Biochemist: This site mixes exposed hydrocarbon side chains with charged groups and a glycine-ended tail. An antibody has to displace water from that surface without leaving polar atoms buried and unpartnered. The target is the thiamine biosynthesis protein ThiS from Eubacterium, and the binder is an Fv, numbered sequentially along each chain.

The target sequence is: MITIIDPFGNQIQLDFYQGMTTNQALEKAQVIFDRLDIVLMNQERIIPPPFETEVEDKSTIRVLRIVSGG

The starting Fv is: VH: EVQLVQSGAEVKKPGSSVKVSCKASGGIFSNSLFSWVRQAPGQGLEWMGVILVLFNVANYAQKFQGRVTITADESTSTAYMELSSLRSEDTAVYYCARGIAGEGDPEYWGQGTLVTVSS VL: NFMLTQPHSVSESPGKTVTISCTRSSGDIGDGVVQWYQQRPGSAPTTVIYLDSKRASGVPDRFSGSIDSSSNSASLTISGLKTEDEADYYCQSLVALRLIYVFGGGTKLTVL

Structure prediction before any mutation:
């Protein structure tokens, strides 16, 4: 199981499979990005596009909306 | 009202390190982003890195990767930038700038800290 | 990864309008959020425009920001120029997905 937290705080649980990428997880969770969003793994690692980093089982992926300069 | 007050000017020798502080007042510190930006004499603004305070996550410009460390201390509402292995070309005014995650407010700037690197 | 190019200097007379361009070298200008900063000699920068086109508090409405996707650029427009507008102006783009900030090289505005 992996957890996706969208920009509104909704939690989406996904089944884990070996070799799952961050992009596949975000697509499966149907996350729509805004240009102000970042992807944070396990509250400590920024995952940049194209989100090819593999997820581990029990990971948390947070989509955090930021506004720098406003 | 947000205010950022930076530590005073410093004179450093090549090869040493400097740590500049940026104390914030006003707003919620934990949802802040703090960028560090420098300006060498007669030059433009150069971004060094940022910290997302809530998660204690920093990201750095590639030029400074390995020499810069950006941290924040919630208990004192203070952000820090430490630059190591100083060279004469690191002589600059160093600014902190604060944004707020999830808010539509403009960035606020500190007054700047002059760091002079000379032998 | 990309650069923001600004004209080195622009000049115009009081009461006129000036536009300062900020062109992104690669990737889409719309992938980031553009800010504009004003800096007078010996002073820290101050925010004029944020979120592409929003004015910071206390900034006159004669300052405006815009994005042009077709030229891959942002613009700062100052109408009704005043002598106090004479300063250096920097654009900056935040690409949130990468958590990186890029500054333009700066533009010196002279008001005759």
């Amino acid at each position: 199981m992996i957890t996706i937290i969208d920009p509104f705080g909704n939690q989406i649980q996904l089944d884990f499979y070996q070799g799952m990428t961050t992009n596949q997880a975000l697509e499966k969770a149907q996350v729509i990005f805004d240009r102000l969003d970042i992807v944070l793994m396990n509250q400590e690692r920024i995952i940049p596009p194209p989100f090819e980093t593999e997820v581990e089982d029990k990971s948390t992926i947070r989509v955090l909306r930021i506004v720098s300069g406003g | 009202e947000v205010q950022l007050v930076q530590s005073g000017a410093e004179v450093k020798k090549p090869g040493s390190s400097v740590k500049v502080s940026c104390k914030a007042s006003g707003g919620i510190f934990s949802n802040s982003l703090f960028s560090w930006v420098r300006q060498a004499p007669g030059q433009g603004l150069e971004w060094m890195g940022v910290i997302l305070v809530l998660f204690n996550v920093a990201n750095y410009a590639q030029k400074f990767q390995g020499r810069v460390t950006i941290t924040a201390d919630e208990s004192t509402s203070t952000a820090y930038m430490e630059l190591s292995s100083l060279r004469s070309e690191d002589t600059a005014v160093y600014y902190c700038a604060r944004g707020i995650a999830g808010e539509g407010d403009p960035e606020y700037w500190g007054q700047g800290t002059l760091v002079t690197v000379s032998s | 990864n990309f650069m923001l190019t600004q004209p080195h200097s622009v000049s115009e007379s009081p009461g006129k309008t000036v536009t300062i361009s900020c062109t992104r070298s690669s990737g889409d200008i719309g992938d980031g959020v553009v800010q504009w900063y004003q800096q007078r000699p010996g002073s820290a920068p101050t925010t004029v425009i944020y979120l592409d086109s929003k004015r910071a508090s206390g900034v006159p409405d004669r300052f405006s920001g815009s994005i042009d996707s077709s030229s891959n650029s942002a613009s700062l427009t100052i109408s009704g120029l005043k002598t106090e507008d004479e300063a250096d102006y920097y654009c900056q783009s935040l690409v949130a997905l990468r958590l990186i900030y890029v500054f333009g090289g700066g533009t010196k505005l002279t008001v005759l």

How do they meet?

Structural biologist: Every structure and binding outcome here is a computational estimate, and none has been measured. VH lies against target Leu40, Ile46, Leu64 and their neighbours. VL covers target Leu36 and Pro49, with VL Asp52 forming a salt bridge to target Arg35. Both chains reach target Ile66 and the tail beyond it. This Fv is the current lead.

Biochemist: VH Glu107, in CDR-H3, rests against target Ser68 and Gly69. Suppose we introduce Glu107→Tyr. What happens to binding?

Structural biologist: Probably very little, so the current lead stays. The tyrosine touches target Gly69 but leaves Ser68, and VL Ala96 loses contact with target Ile66. The negative charge seems dispensable.

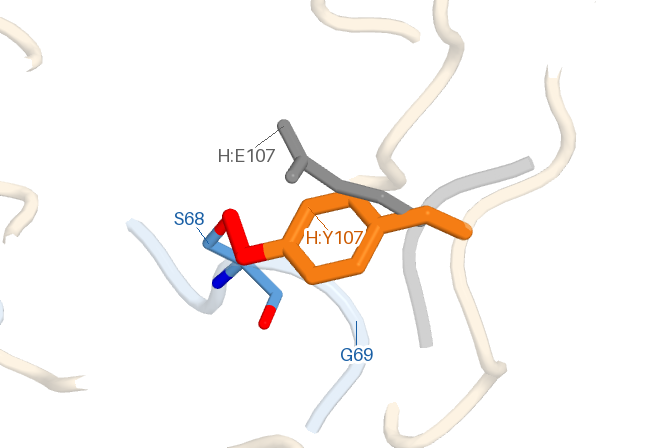
VH Glu107→Tyr is shown with the old side chain in gray, the new one in orange, and target Ser68 and Gly69 in blue. Throughout, dashed lines are the polar contacts of just the one model drawn; some don't hold up in repeat predictions, and the text doesn't count them.

Biochemist: At the same position, tell me whether VH Glu107→His gains or loses affinity.

Structural biologist: Neither; predicted affinity is about the same, and glutamate stays. Histidine only grazes target Ser68. Three quite different side chains fare alike, which suggests that this contact with the tail contributes little.

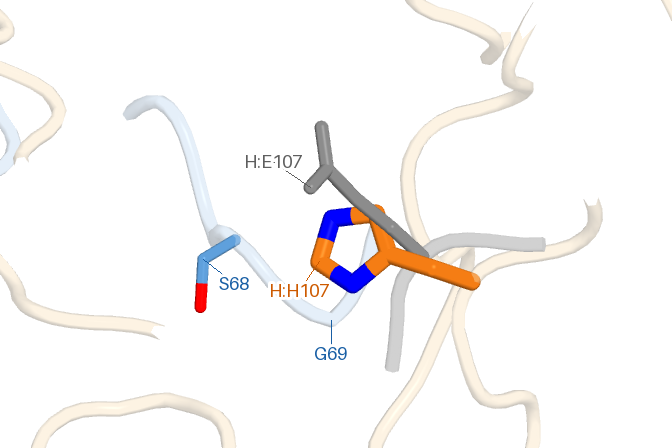
VH Glu107→His is shown with target Ser68 and Gly69.

Biochemist: VH Leu33, in CDR-H1, sits against target Ile66. Could Leu33→Tyr weaken the interaction?

Structural biologist: Yes, it is predicted to, so leucine stays. The tyrosine cannot be placed reliably, leaving no contacts to explain the loss. A large, rigid ring may simply fit poorly there.

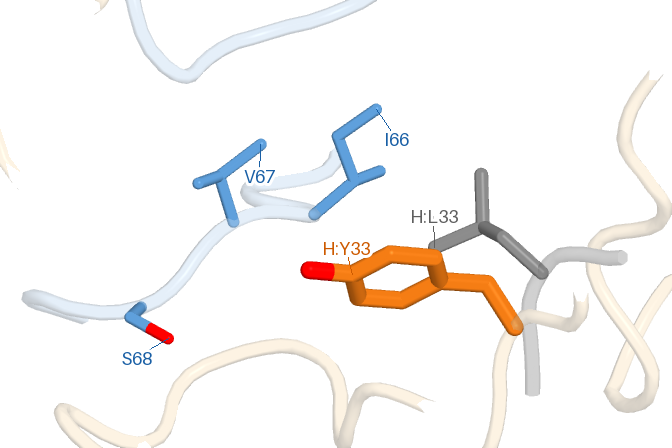
VH Leu33→Tyr appears with target Ile66, Val67 and Ser68.

Biochemist: VL Tyr101, in CDR-L3, touches target Ser68. Rank Tyr101→Arg against the current lead: which binds more strongly?

Structural biologist: Neither; they look equivalent in the predictions, and tyrosine stays. Arginine just brushes target Gly70, while VL Leu51 loses target Val67. This side-chain contact with the tail also seems replaceable.

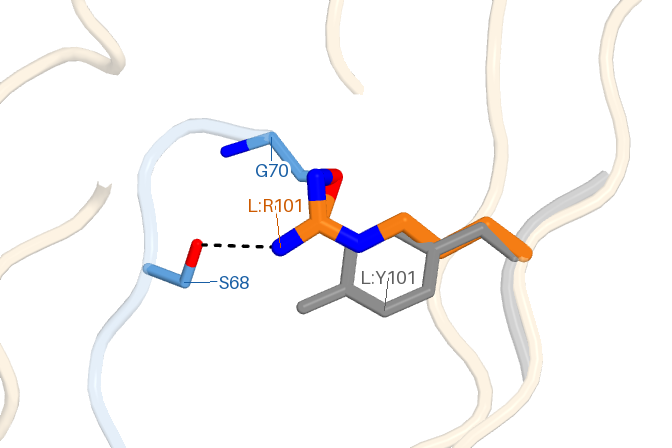
VL Tyr101→Arg is shown with target Ser68 and Gly70.

Biochemist: VH Ala101, in CDR-H3, skims target Arg65 and Ile66, while framework residue VL Tyr50 makes no consistent target contact. True or false: VH Ala101→Met together with VL Tyr50→Ser changes binding very little.

Structural biologist: True, as modelled, and neither is kept. Methionine settles against target Ile66, and VH Ser35 forms a backbone hydrogen bond with target Gly69, but VL Leu51 loses target Val67. Gains and losses may cancel, though the two mutations cannot be judged separately.

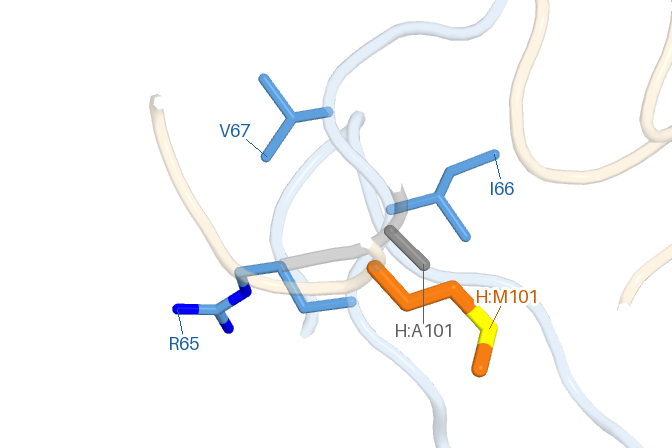
VH Ala101→Met appears with target Arg65, Ile66 and Val67.

Biochemist: VL Leu99, in CDR-L3, lies against target Ile46. Suppose we make Leu99→Trp. What happens?

Structural biologist: Little change in binding is expected, so the current lead stands. Tryptophan spans target Ile38, Ile46 and Ile66. The cost of accommodating its bulky double ring may offset that wider reach.

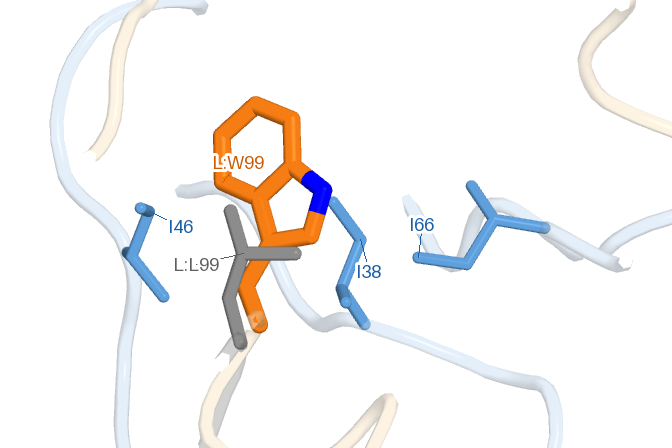
VL Leu99→Trp is shown with target Ile38, Ile46 and Ile66.

Biochemist: In the same loop, VL Ala96 touches target Leu36 and Ile66. Does Ala96→Leu gain or lose affinity?

Structural biologist: It gains predicted affinity and becomes the current lead. Leucine meets the same hydrophobic residues, probably filling the space between them better than a methyl group can. VL Leu97 picks up target Arg35, and VL Arg98 hydrogen-bonds to the backbone of target Pro49, although VL Val33 loses target Arg35 and Leu36.

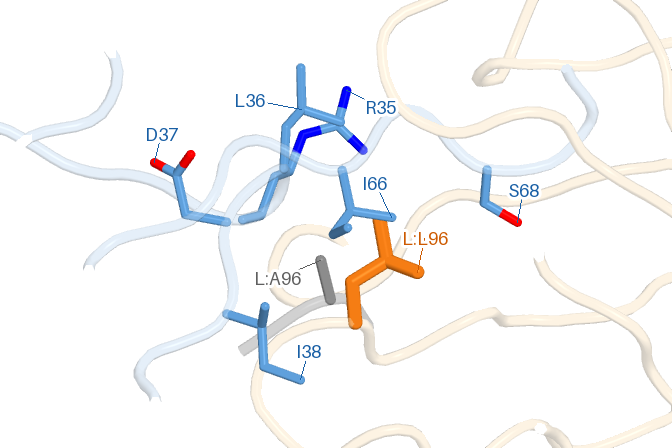
VL Ala96→Leu appears with target Arg35, Leu36, Asp37, Ile38, Ile66 and Ser68.

Biochemist: VH Leu52, in CDR-H2, contacts target Ile66 in this design. Could Leu52→Met weaken the interaction?

Structural biologist: Yes, computed binding is weaker, and leucine stays. Methionine's placement is uncertain, so contacts offer no explanation. Perhaps its flexible, unbranched chain holds the local shape less well.

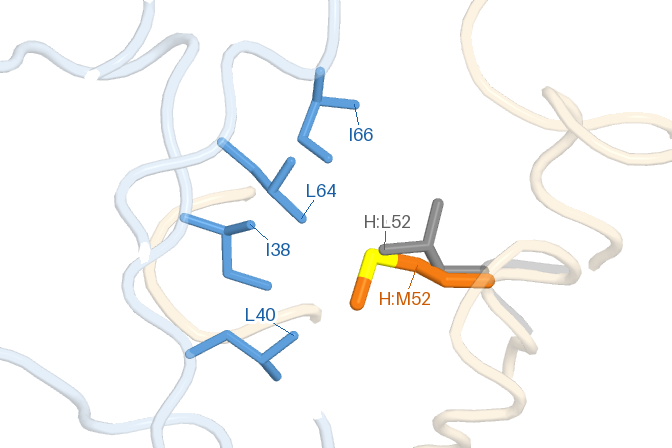
VH Leu52→Met is shown with target Ile38, Leu40, Leu64 and Ile66.

Biochemist: Return to VL Leu96, against target Leu36 and Ile66. How does Leu96→Pro rank against the current lead?

Structural biologist: The current lead is predicted to bind far more strongly and is retained. There is no dependable picture of proline's contacts. It shortens the side chain, removes a backbone NH and restricts the loop, any of which could disturb CDR-L3.

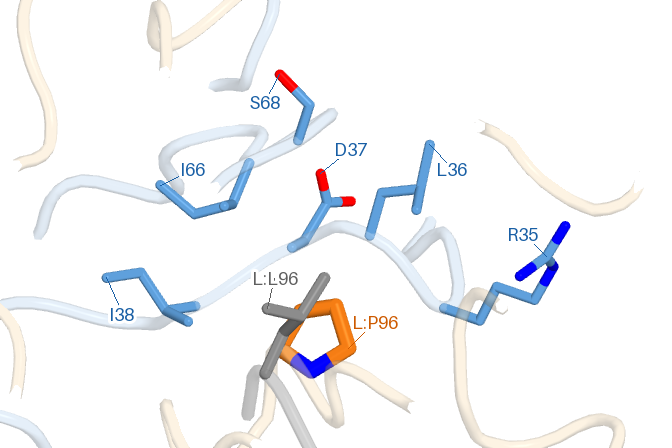
VL Leu96→Pro appears with target Arg35, Leu36, Asp37, Ile38, Ile66 and Ser68.

Biochemist: VH Phe34, in CDR-H1, has no regular target contact, and VH Val57, in CDR-H2, touches target Glu44 and Ile46. True or false: Phe34→Ile with Val57→Ile changes binding very little.

Structural biologist: False; predicted binding improves, and both enter the current lead. VH Ile57 keeps the same partners, and VH Ile34 still has no lasting contact. VL Arg98 now rests against target Pro49, while VL Leu97 loses target Arg35. The extra carbon at VH 57 may tighten packing, or VH 34 may adjust its loop from within, but neither can be credited alone.

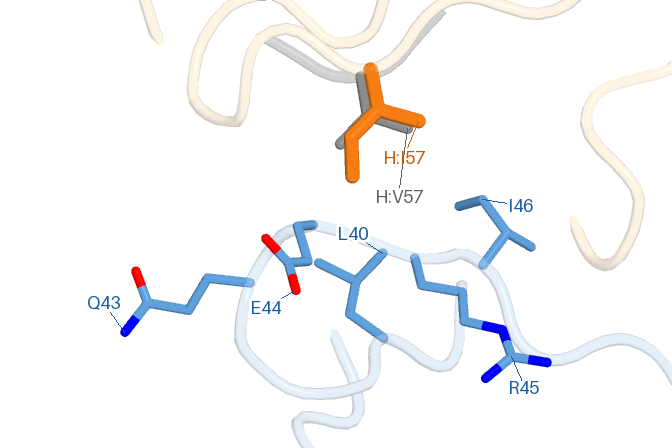
VH Val57→Ile is shown with target Leu40, Gln43, Glu44, Arg45 and Ile46.

Biochemist: VH Phe55, in CDR-H2, covers target Leu40, Gln43 and Leu64. VL Gly30, in CDR-L1, grazes target Arg35. Suppose we combine VH Phe55→Asp and VL Gly30→Ala. What happens?

Structural biologist: Binding is expected to weaken greatly, so both are dropped. Aspartate retains target Leu40 and forms a salt bridge with Arg62, but gives up Gln43 and Leu64. Alanine still only grazes target Arg35. The Fv shifts, making new contacts elsewhere with target Gln43, Leu64 and Gly70, and VL Arg98 loses its hydrogen bond. A salt bridge probably cannot repay the loss of an aromatic cover over leucines, though the alanine may share the blame.

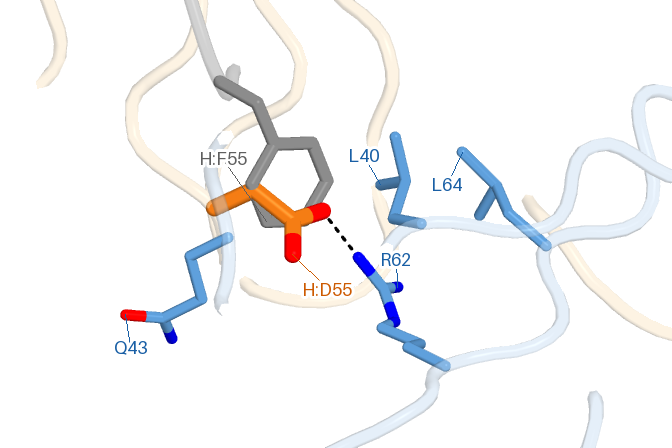
VH Phe55→Asp appears with target Leu40, Gln43, Arg62 and Leu64.

Biochemist: VH Ile57 touches target Glu44 and Ile46, while VH Ile100, in CDR-H3, scarcely reaches target Ile66. Tell me whether Ile57→Thr with Ile100→Arg gains or loses affinity.

Structural biologist: It loses a great deal of predicted affinity, and neither is kept. Threonine holds target Ile46 but loses Glu44. Arginine lies against target Val67, and its backbone hydrogen-bonds with Val67 and Ser68. VH also gains contacts with target Leu64 and Gly70, while VL Arg98 loses its packing against target Pro49. The added contacts don't explain the loss. Stripping water from these more polar side chains may be costly, but their effects aren't separated.

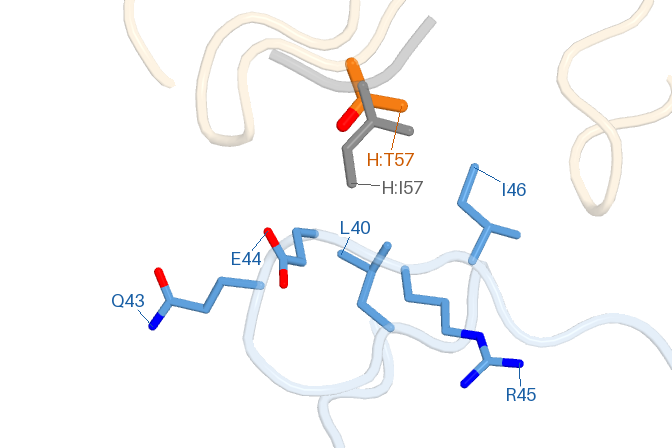
VH Ile57→Thr is shown with target Leu40, Gln43, Glu44, Arg45 and Ile46.

Biochemist: Could VL Leu96→Asn, at the contact with target Leu36 and Ile66, weaken the interaction?

Structural biologist: Yes, modelled binding weakens, so leucine stays. Asparagine keeps both partners and hydrogen-bonds to the backbone of target Leu36. VH Ser35 and Trp47 bond to target Gly70, while VL Arg98 loses its bond to target Pro49. Taken with alanine and proline, this suggests that the position needs both leucine's reach and its nonpolar surface.

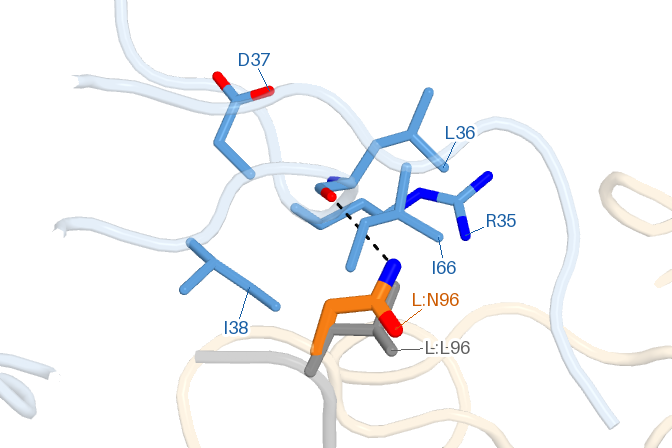
VL Leu96→Asn appears with target Arg35, Leu36, Asp37, Ile38 and Ile66.

Biochemist: VH Glu103, in CDR-H3, brushes target Ser68 through Gly70, and VL Leu97, in CDR-L3, rests on target Pro49. Rank VH Glu103→Asn plus VL Leu97→Tyr against the current lead.

Structural biologist: They are predicted to bind about equally, so the current lead stays. Tyrosine keeps target Pro49 and adds Phe33, while asparagine just reaches Val67. The Fv shifts, and VH gains hydrogen bonds to the tail's backbone, but VH Phe55 loses target Leu64 and VL Arg98 loses target Pro49. It looks like an even trade.

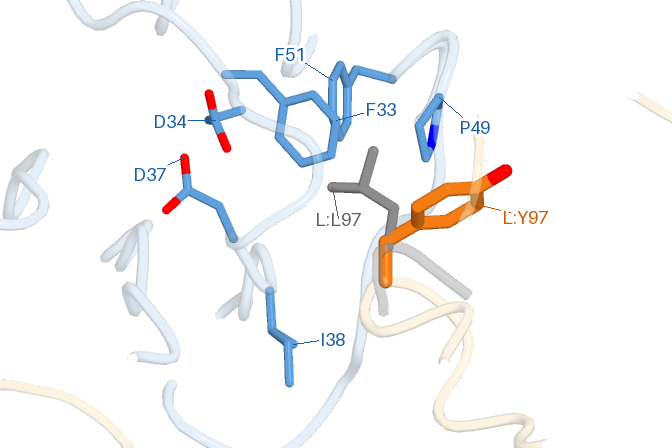
VL Leu97→Tyr is shown with target Phe33, Asp34, Asp37, Ile38, Pro49 and Phe51.

Biochemist: VH Gly99, in CDR-H3, makes no sustained target contact. True or false: Gly99→Leu changes binding very little.

Structural biologist: False; computed binding improves, and this design becomes the current lead. Leucine itself only skims target Ile66 and Val67. However, VH Ala101 now packs against target Ile66, and VH Gly102 forms a backbone-to-backbone hydrogen bond with it. VL Lys54 bonds to the backbone of target Gly69, though VH Phe55 loses target Leu64. The benefit may be indirect, with the replacement of a flexible glycine settling the loop into a useful shape.

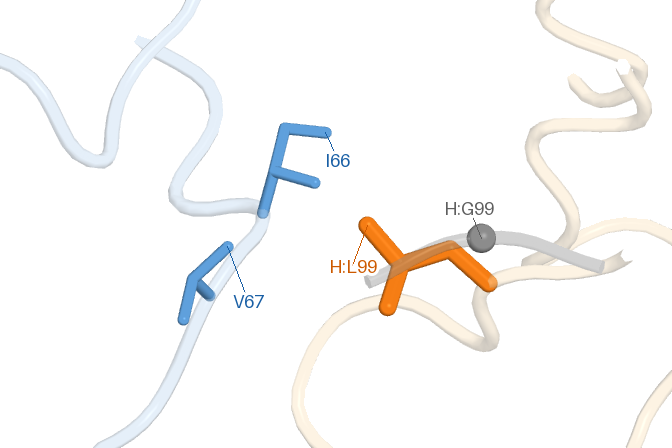
VH Gly99→Leu appears with target Ile66 and Val67.

Biochemist: VL Leu99 still lies against target Ile46. Suppose we introduce VL Leu99→Phe. What happens?

Structural biologist: Binding is predicted to improve, and the mutation is kept. Phenylalanine covers target Ile38 and Ile46, and VL Leu97 gains target Asp34. A single ring may fit these isoleucines more comfortably than tryptophan, although that comparison spans different leads.

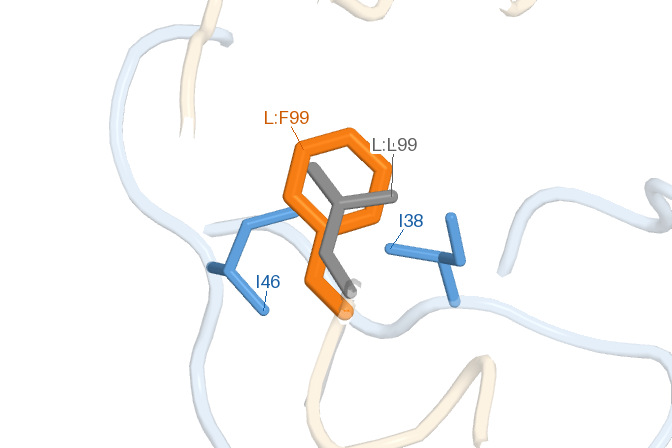
VL Leu99→Phe is shown with target Ile38 and Ile46.

Biochemist: Which design ranks highest overall?

Structural biologist: The one combining VH Phe34→Ile, Val57→Ile and Gly99→Leu with VL Ala96→Leu and Leu99→Phe. Its predicted binding is far better than the starting Fv's, and its interface is modelled with confidence.

Its sequence is: VH: EVQLVQSGAEVKKPGSSVKVSCKASGGIFSNSLISWVRQAPGQGLEWMGVILVLFNIANYAQKFQGRVTITADESTSTAYMELSSLRSEDTAVYYCARLIAGEGDPEYWGQGTLVTVSS VL: NFMLTQPHSVSESPGKTVTISCTRSSGDIGDGVVQWYQQRPGSAPTTVIYLDSKRASGVPDRFSGSIDSSSNSASLTISGLKTEDEADYYCQSLVLLRFIYVFGGGTKLTVL

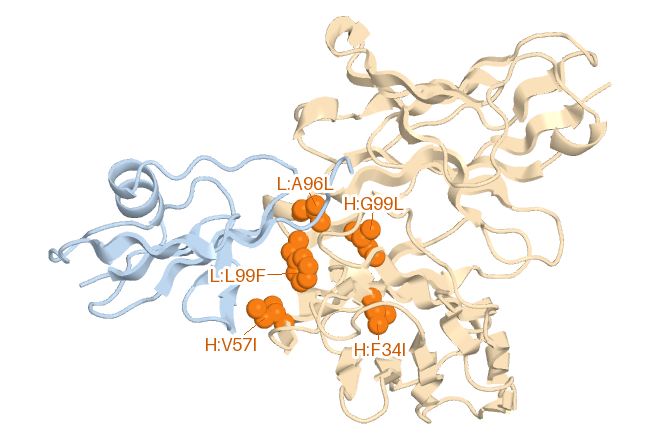
The whole final complex shows the target in pale blue and the binder in pale orange, with side chains that differ from the start as orange spheres.

Biochemist: So what does this target want from a binder?

Structural biologist: The predictions favor well-fitted nonpolar side chains over its leucines and isoleucines. VL Leu96 meets target Leu36 and Ile66, and VL Phe99 meets target Ile38 and Ile46. VH Leu33 covers target Ile66, VH Leu52 and Phe55 gather around target Leu40, and VH Ile57, favored together with VH Ile34, lies on target Ile46. Leucine at VH 99 appears to help CDR-H3 pair with the target's backbone. Polar contacts complete the site, with VL Asp52 meeting target Arg35 and VL Lys54 reaching target Gly69.

They disfavor proline or asparagine at VL 96, tyrosine at VH 33 and methionine at VH 52. Polar replacements at VH 55, 57 and 100 also look risky, although that evidence comes from paired mutations. Swapping side chains beside the tail's tip changes little. Overall, the predictions favor preserving the hydrophobic fit over trading it for extra hydrogen bonds or a salt bridge.